# Redesigning an antibody Fv against uL23

The target is bacterial large ribosomal subunit protein uL23.

Target sequence: MHPLEVLRRPVVTEKSVLMAEEGKYVFQTHPNANKMQIKEAVTQAFEVTVLKVNTLTMPGKRRRSRQRGGWESRSKAWKKAIVTLAPGERIELFESP

Starting heavy (HC) and light (LC) chains, each numbered sequentially: VH: EVQLVESGGGLIQPGGSLRLSCVVSGFTVSRYNISWIRQAPGKGLEWVSVIQADGKLSYADSVKGRFTISRDSSQNTLYLQMNSLRAEDTAVYYCARLSSMSSAWGQGTLVTVSS VL: DIQMTQSPSPLSASVGDRVTITCQASQDIGTALNWYQQKPGKAPKLLIHDASKLKAGVPSRFSGSGSGTDFTFTISSLQPEDIATYYCQQLYSRSRTFGGGTKVEIK

In silico complex, binder last:
Amino acid sequence: MHPLEVLRRPVVTEKSVLMAEEGKYVFQTHPNANKMQIKEAVTQAFEVTVLKVNTLTMPGKRRRSRQRGGWESRSKAWKKAIVTLAPGERIELFESP
Amino acid sequence: EVQLVESGGGLIQPGGSLRLSCVVSGFTVSRYNISWIRQAPGKGLEWVSVIQADGKLSYADSVKGRFTISRDSSQNTLYLQMNSLRAEDTAVYYCARLSSMSSAWGQGTLVTVSS
Amino acid sequence: DIQMTQSPSPLSASVGDRVTITCQASQDIGTALNWYQQKPGKAPKLLIHDASKLKAGVPSRFSGSGSGTDFTFTISSLQPEDIATYYCQQLYSRSRTFGGGTKVEIK
């Protein structure tokens, strides 16, 4: 899998911005990417030292159905990666290499 | 064309002070971790100090309390203020931008501490 | 600070020999380790990053391996231009300490 196909987008929320101050960066990744592929992609894309990658599968958001009876639909599940960098290294979420 | 150019080295007596400068081009000094690293004649590399992009500082135990790293973003320059110099501080001093995939080093500036 | 212990030092070998240099960290640093080559009178040059990843333009006779605390740098077939001192450096902590260096000489 090409490194550019591994990382889909940064996850930018109030919480993820605070995590970045501690050298932790949150991405949406390709669902089939493993921790090593994610580490390699981040290292190559941003020229940073990755100490750790944590991944989890996030459930899709629930959406109200117009149909009665408690029907719910969910958007697709997605993979979240939390990437920990060496001290003082950073990723600027609005800039590309 | 990343470049780092050190200056300010020279001969100084023990107990004296010097300020080293590192003028950087090709990148902004405040956006990267930049280190001072020294090498005594015929000896190995010794990490001295770092200023991180976020402004956090660290020093080797051998220089804590005597050396101060700083930067001036308007001049794109890194500094090392060296006080209470000792004979064992004699070395070539490099400034360097070191990352997992790249290294950029200056040419070094010699500091000699001798009576 | 994380202490980096490097061996052997010095090392003499013949052209064509396989050269092995080891580096031991005082704590687990994962793969946050670089290898540098320094020739006399020159600034160090990065050869290998992330313990095993060869920098672009570096000859394939250079390699690195290891994780955790024990790391190995190898020159598969020593060339005359490889005469230099080699250093490991950890990037795990803010105080990015170096190993003591290994001077490689031709017999």
């Amino acid at each position: 899998m090409h490194p550019l196909e591994v990382l889909r987008r940064p996850v930018v929320t109030e919480k993820s911005v605070l995590m970045a101050e501690e050298g932790k960066y949150v991405f949406q990744t390709h669902p089939n990417a493993n921790k090593m592929q994610i580490k390699e992609a981040v290292t190559q894309a941003f020229e940073v030292t990755v100490l750790k990658v944590n991944t989890l599968t996030m459930p899709g958001k629930r959406r109200r159905s117009r149909q009665r009876g408690g029907w719910e639909s969910r958007s697709k599940a997605w993979k979240k990666a939390i990437v920990t960098l060496a001290p003082g290294e950073r990723i600027e979420l609005f800039e590309s290499p | 064309e990343v470049q780092l150019v050190e200056s300010g080295g020279g001969l100084i007596q023990p107990g004296g002070s010097l300020r080293l400068s590192c003028v950087v081009s090709g990148f902004t000094v405040s956006r990267y971790n930049i280190s001072w690293i020294r090498q005594a004649p015929g000896k190995g590399l010794e990490w001295v100090s770092v200023i991180q992009a976020d402004g956090k500082l660290s020093y080797a135990d051998s220089v804590k309390g005597r050396f101060t790293i700083s930067r001036d973003s308007s001049q794109n320059t890194l500094y090392l203020q060296m006080n209470s110099l000792r004979a064992e501080d004699t070395a070539v001093y490099y400034c360097a931008r070191l990352s997992s995939m790249s290294s950029a080093w200056g040419q070094g500036t010699l500091v000699t501490v001798s009576s | 600070d994380i202490q980096m212990t490097q061996s052997p030092s010095p090392l003499s070998a013949s052209v064509g020999d396989r050269v092995t240099i080891t580096c031991q960290a005082s704590q687990d640093i994962g793969t946050a380790l670089n290898w540098y080559q320094q020739k006399p009178g020159k600034a160090p040059k990065l050869l290998i990053h992330d313990a095993s990843k060869l920098k672009a333009g570096v000859p394939s006779r250079f390699s690195g391996s290891g994780s955790g605390t024990d790391f190995t740098f190898t020159i598969s077939s020593l060339q005359p231009e490889d005469i230099a001192t080699y250093y490991c450096q950890q990037l795990y902590s803010r105080s990015r300490t170096f190993g003591g260096g290994t001077k490689v000489e031709i017999k």

Every structure here, and every gain, loss or tie in binding, is computed rather than measured.

## Step 1: HC R31Y

The predicted verdict on HC R31Y is weaker binding. HC Arg31, in CDR-H1, forms a salt bridge with target Glu92, whereas the tyrosine variant cannot be placed reliably. Losing the positive charge is the likely cost.

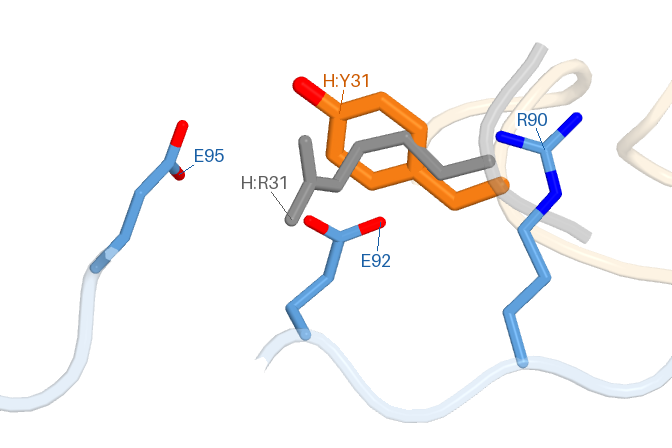
HC R31Y, with the old side chain gray, the new one orange, and target Arg90, Glu92 and Glu95 blue. These views use one predicted model apiece and draw its polar contacts as dashes; the description keeps to bonds found in a majority of the models.

## Step 2: HC A53G/LC D50L/LC L91V

The HC A53G/LC D50L/LC L91V mutant should bind far less avidly than the starting design. Originally, LC Asp50 in CDR-L2 pairs with target Lys39, while HC Ala53 and LC Leu91 only graze the surface. I suspect the missing salt bridge, but without a trustworthy structure or separate substitutions, blame stays unassigned.

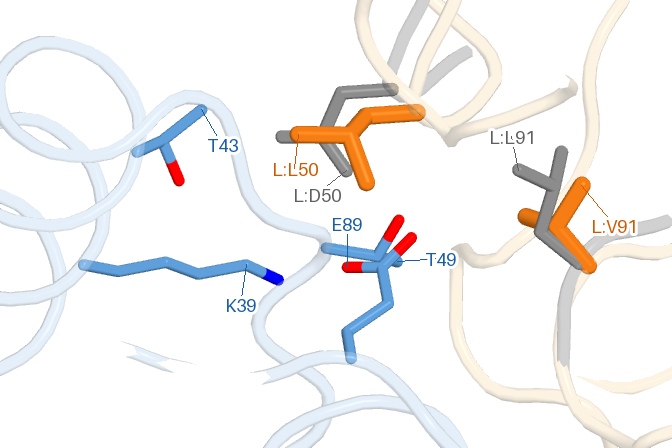
LC D50L/L91V with target Lys39, Thr43, Thr49 and Glu89.

## Step 3: HC Q52H

With HC Q52H, the Fv is predicted to rank above the start, and becomes the best design so far. Both side chains rest against target Gly88 from CDR-H2, so the gain may come from the surroundings. HC Asn33 shifts its hydrogen bond from the target's Pro87 backbone to Glu89, HC Ala53 bonds backbone to backbone with target Gly88, and HC Ser99 bonds to target Glu47. LC Lys53, however, loses its salt bridge to target Glu40.

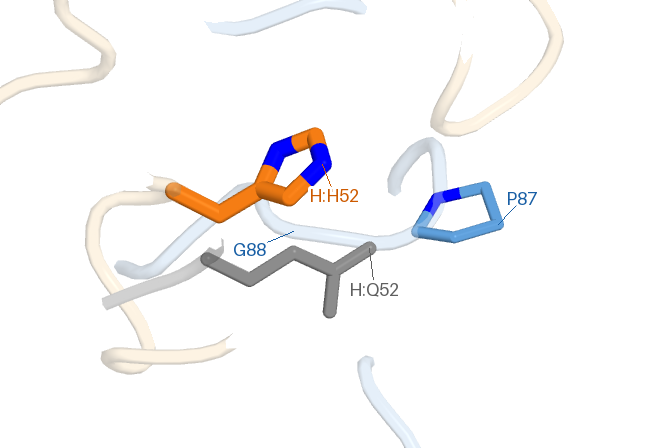
HC Q52H with target Pro87 and Gly88.

## Step 4: HC D54L/HC S102Q/LC Y92S

After HC D54L/HC S102Q/LC Y92S, the Fv is expected to hold on far more loosely than the best design so far. Beforehand, HC Asp54 lies against target Gly88, HC Ser102 hydrogen-bonds to target Glu47, and LC Tyr92 covers target Leu51. The variant's placement is uncertain, and any of the substitutions could be responsible.

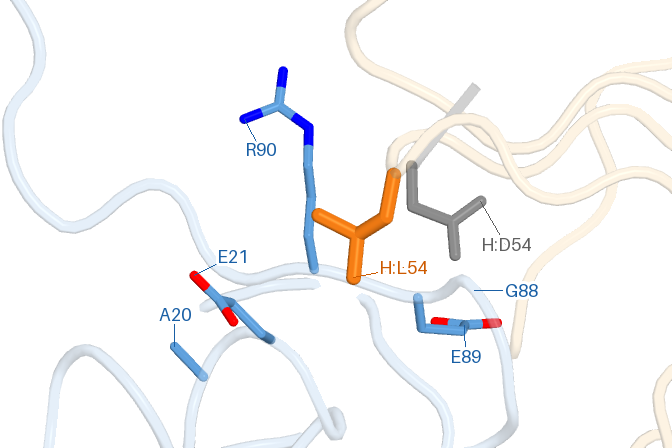
HC D54L with target Gly88, Glu89 and Arg90.

## Step 5: LC R96S

The LC R96S variant's modelled grip is looser than before. LC Arg96, in CDR-L3, forms a salt bridge with target Glu89; serine makes no lasting contact, presumably being too short. HC Asn33, Ala53 and Ser99 also lose hydrogen bonds, although HC Asn33 recovers its bond to the target's Pro87 backbone.

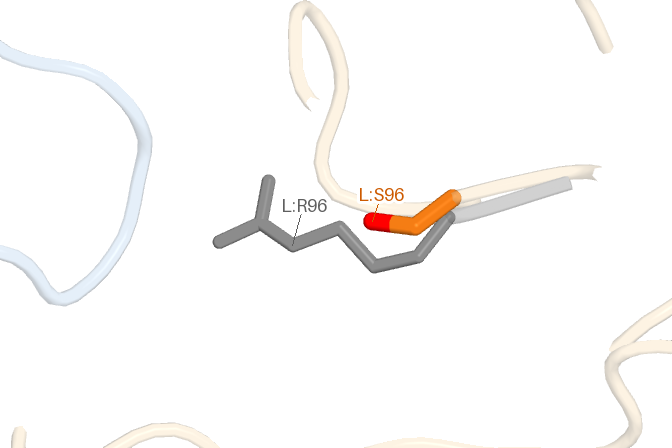
LC R96S, with the old binder laid onto the new pose and no target residue near enough to draw.

## Step 6: LC A32L

For LC A32L, the computed verdict is much weaker binding. This CDR-L1 alanine just brushes target Thr49 and Leu51, and leucine yields no dependable complex. There may be too little room for a branched side chain.

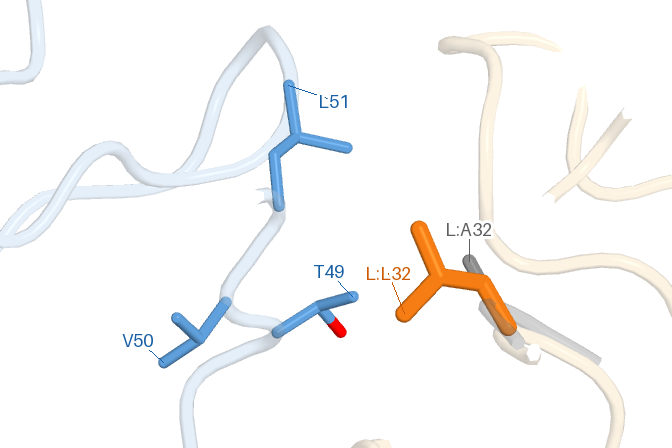
LC A32L with target Thr49, Val50 and Leu51.

## Step 7: HC D54H

The HC D54H mutant is predicted to bind far less avidly than the best design so far. The CDR-H2 aspartate sits against target Gly88; where histidine would sit is unresolved. A compact, acidic side chain may suit this loop better than a ring.

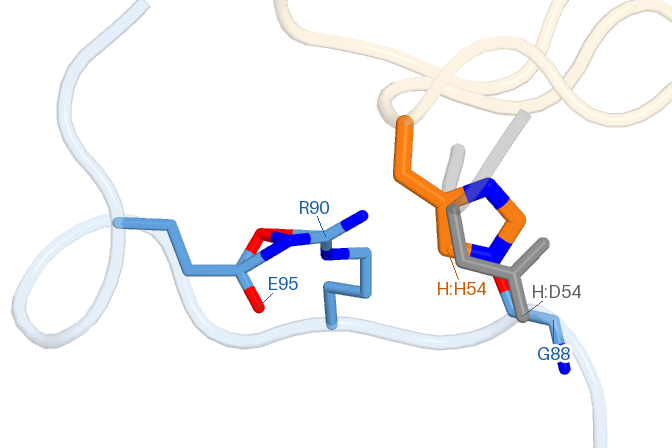
HC D54H with target Gly88, Arg90 and Glu95.

## Step 8: HC M101A

With HC M101A, the Fv should outrank the best design so far in predicted binding, and alanine is kept. The CDR-H3 methionine leans on the target's helical Thr43 and Gln44, which alanine hardly reaches. HC Arg97 gains a salt bridge to target Glu47, while HC Ser99 moves its hydrogen bond to that residue's backbone and meets target Val48. Trimming the side chain may let the loop settle, outweighing the lost bond between HC Asn33 and target Glu89.

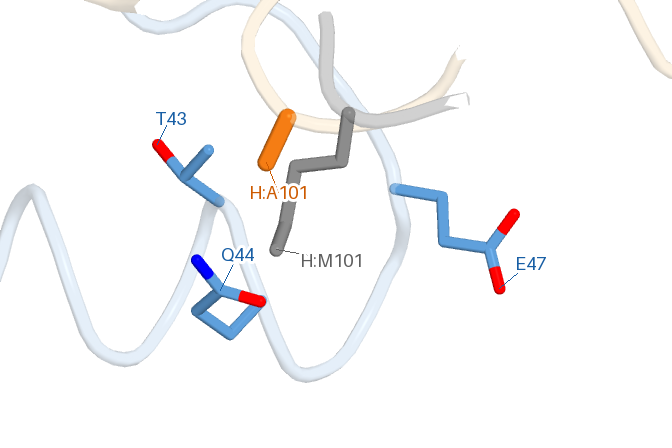
HC M101A with target Thr43, Gln44 and Glu47.

## Step 9: LC D50G

After LC D50G, the modelled hold is far looser than that of the best design so far. Glycine offers nothing to replace the salt bridge with target Lys39, and HC Asp54 and Ser100 lose backbone hydrogen bonds to target Gly88 and Thr49, respectively. Consistent with step 2, this charge pair seems to anchor the wider interface.

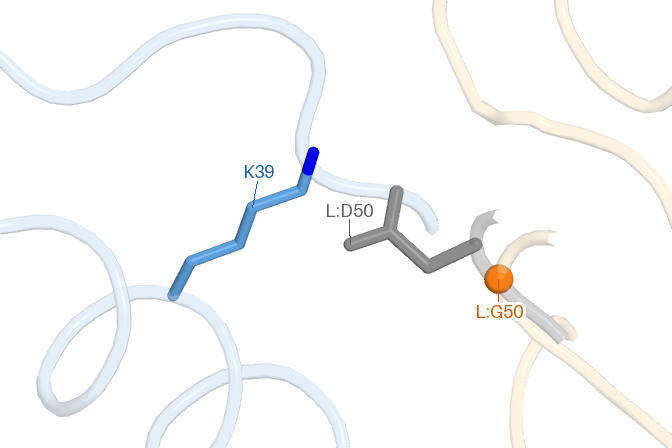
LC D50G with target Lys39.

## Step 10: HC S102L

The HC S102L variant's predicted grip is about the same as before, so serine stays. This CDR-H3 serine packs against and hydrogen-bonds to target Glu47, which leucine merely skims. HC Asp54 also lets go of target Gly88. The contacts do not explain why these losses cost so little.

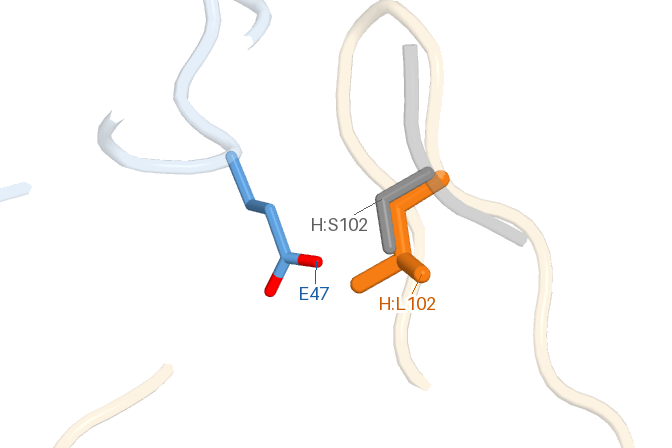
HC S102L with target Glu47.

## Step 11: HC D54Q

The verdict on HC D54Q is a large predicted loss. Aspartate packs against target Gly88 and bonds to it backbone to backbone; glutamine still packs and bonds there, and also reaches target Arg90. However, HC Ala53 loses its backbone bond to target Gly88, and HC Arg31 and Ser99 lose packing. As with leucine and histidine, extra bulk or missing charge may be responsible.

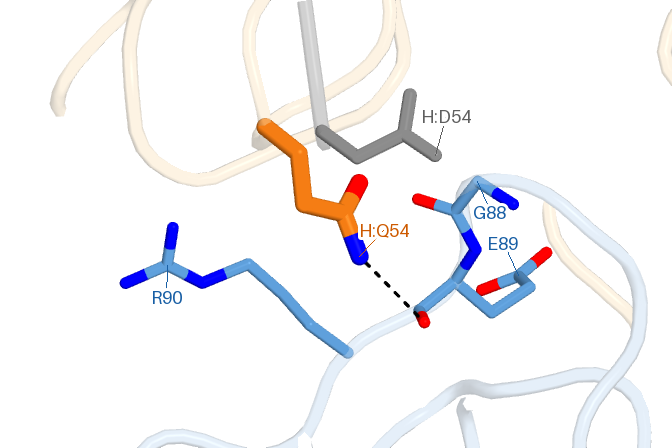
HC D54Q with target Gly88, Glu89 and Arg90.

## Step 12: HC S100E/HC S102T/LC L91T

The HC S100E/HC S102T/LC L91T mutant is expected to bind far less avidly than the best design so far. Beforehand, HC Ser100 makes a backbone hydrogen bond with target Thr49, HC Ser102 bonds to target Glu47, and LC Leu91 touches only lightly. No convincing complex emerges afterwards. Glutamate near target Glu47 could be repelled, but its effect is not isolated.

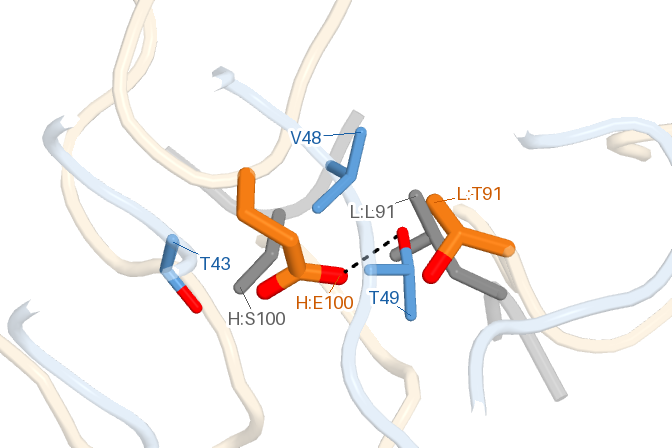
HC S100E/LC L91T with target Thr43, Val48 and Thr49.

## Step 13: HC S99V

With HC S99V, the Fv is computed to rank above the best design so far, and valine carries forward. Serine bonds to the target's Glu47 backbone and packs against its Val48; valine makes only glancing contacts. The benefit looks indirect: HC Tyr32 now packs against and hydrogen-bonds to target Glu47, and HC Asn33 bonds to the target's Pro87 backbone as LC Arg96 releases it.

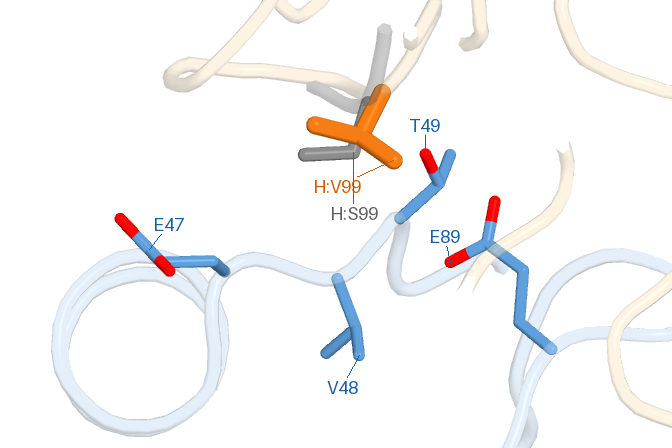
HC S99V with target Glu47, Val48, Thr49 and Glu89.

## Step 14: HC H52G/LC G30L/LC R96Y

After HC H52G/LC G30L/LC R96Y, the Fv is predicted to hold on more tightly than the best design so far, and all three are kept. LC Leu30, in CDR-L1, packs against target Leu51, where glycine made no persistent contact. HC Gly52 largely gives up target Gly88, and LC Tyr96 loses the salt bridge to target Glu89, against which HC Asn33 now packs. The new hydrophobic contact may offset those losses, but the credit belongs to the combination.

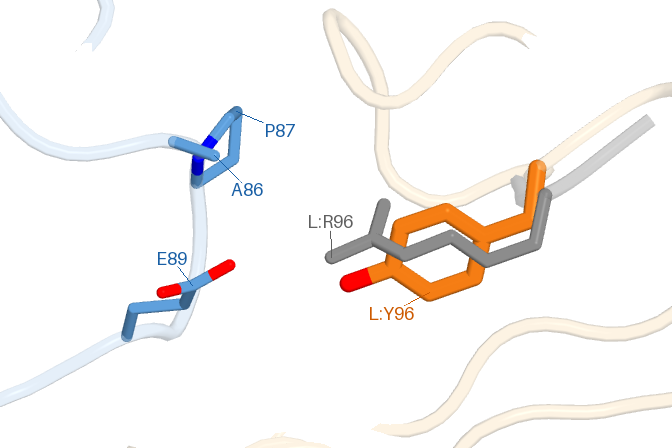
LC R96Y with target Ala86, Pro87 and Glu89.

## Step 15: HC G52D

The HC G52D variant's computed grip is essentially unchanged, so glycine stays. Aspartate packs against target Gly88, which glycine scarcely meets, but HC Tyr32 and Asp54 lose hydrogen bonds and HC Asn33 loses packing against target Glu89. These changes plausibly cancel.

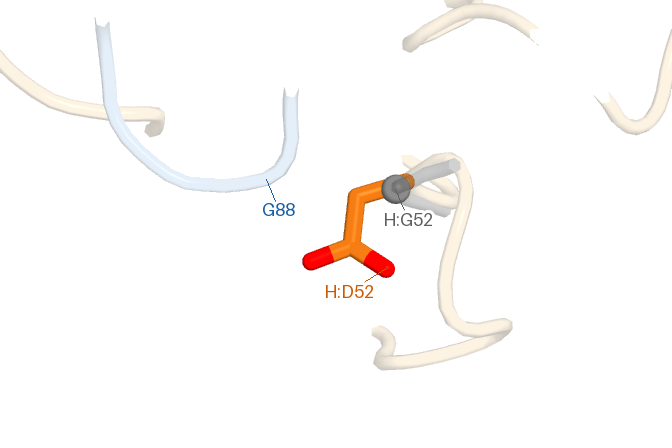
HC G52D with target Gly88.

## The resulting design and what uL23 favors

The overall best comes from step 14. It carries HC Q52G/S99V/M101A and LC G30L/R96Y, and is predicted to bind far better than the start.

Final sequence: VH: EVQLVESGGGLIQPGGSLRLSCVVSGFTVSRYNISWIRQAPGKGLEWVSVIGADGKLSYADSVKGRFTISRDSSQNTLYLQMNSLRAEDTAVYYCARLVSASSAWGQGTLVTVSS VL: DIQMTQSPSPLSASVGDRVTITCQASQDILTALNWYQQKPGKAPKLLIHDASKLKAGVPSRFSGSGSGTDFTFTISSLQPEDIATYYCQQLYSRSYTFGGGTKVEIK

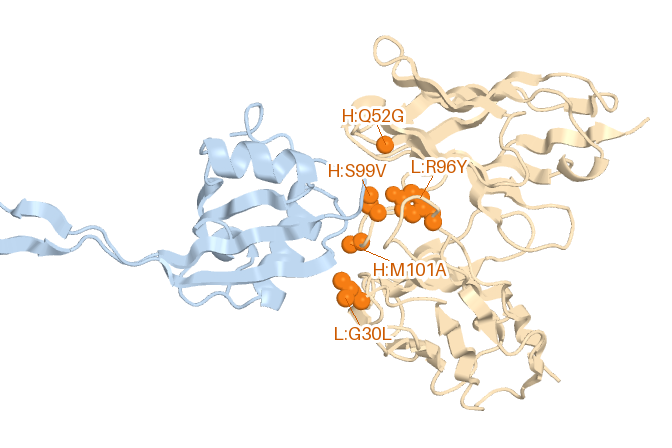
The final complex, with the target pale blue, the binder pale orange, and side chains that differ from the start as orange spheres.

The predictions favor complementary charges: LC Asp50 against target Lys39, HC Arg31 against target Glu92 and Glu95, and HC Arg97 against target Glu47, which HC Tyr32 also engages. Backbone hydrogen bonds tie HC Asn33, Ala53 and Asp54 to the target's Pro87–Gly88 loop, and HC Ser100 to target Thr49. Target Leu51 takes hydrophobic partners, here LC Leu30 and Tyr92.

In CDR-H3, they favor valine at HC 99 and alanine at HC 101, though neither makes much contact. HC 52 and 102 tolerate some variation. At LC 96, serine fares poorly, while tyrosine is supported only in combination. The changes to avoid are removing the charge at LC 50 or HC 31, adding bulk at LC 32, and replacing HC Asp54 with a larger, uncharged residue.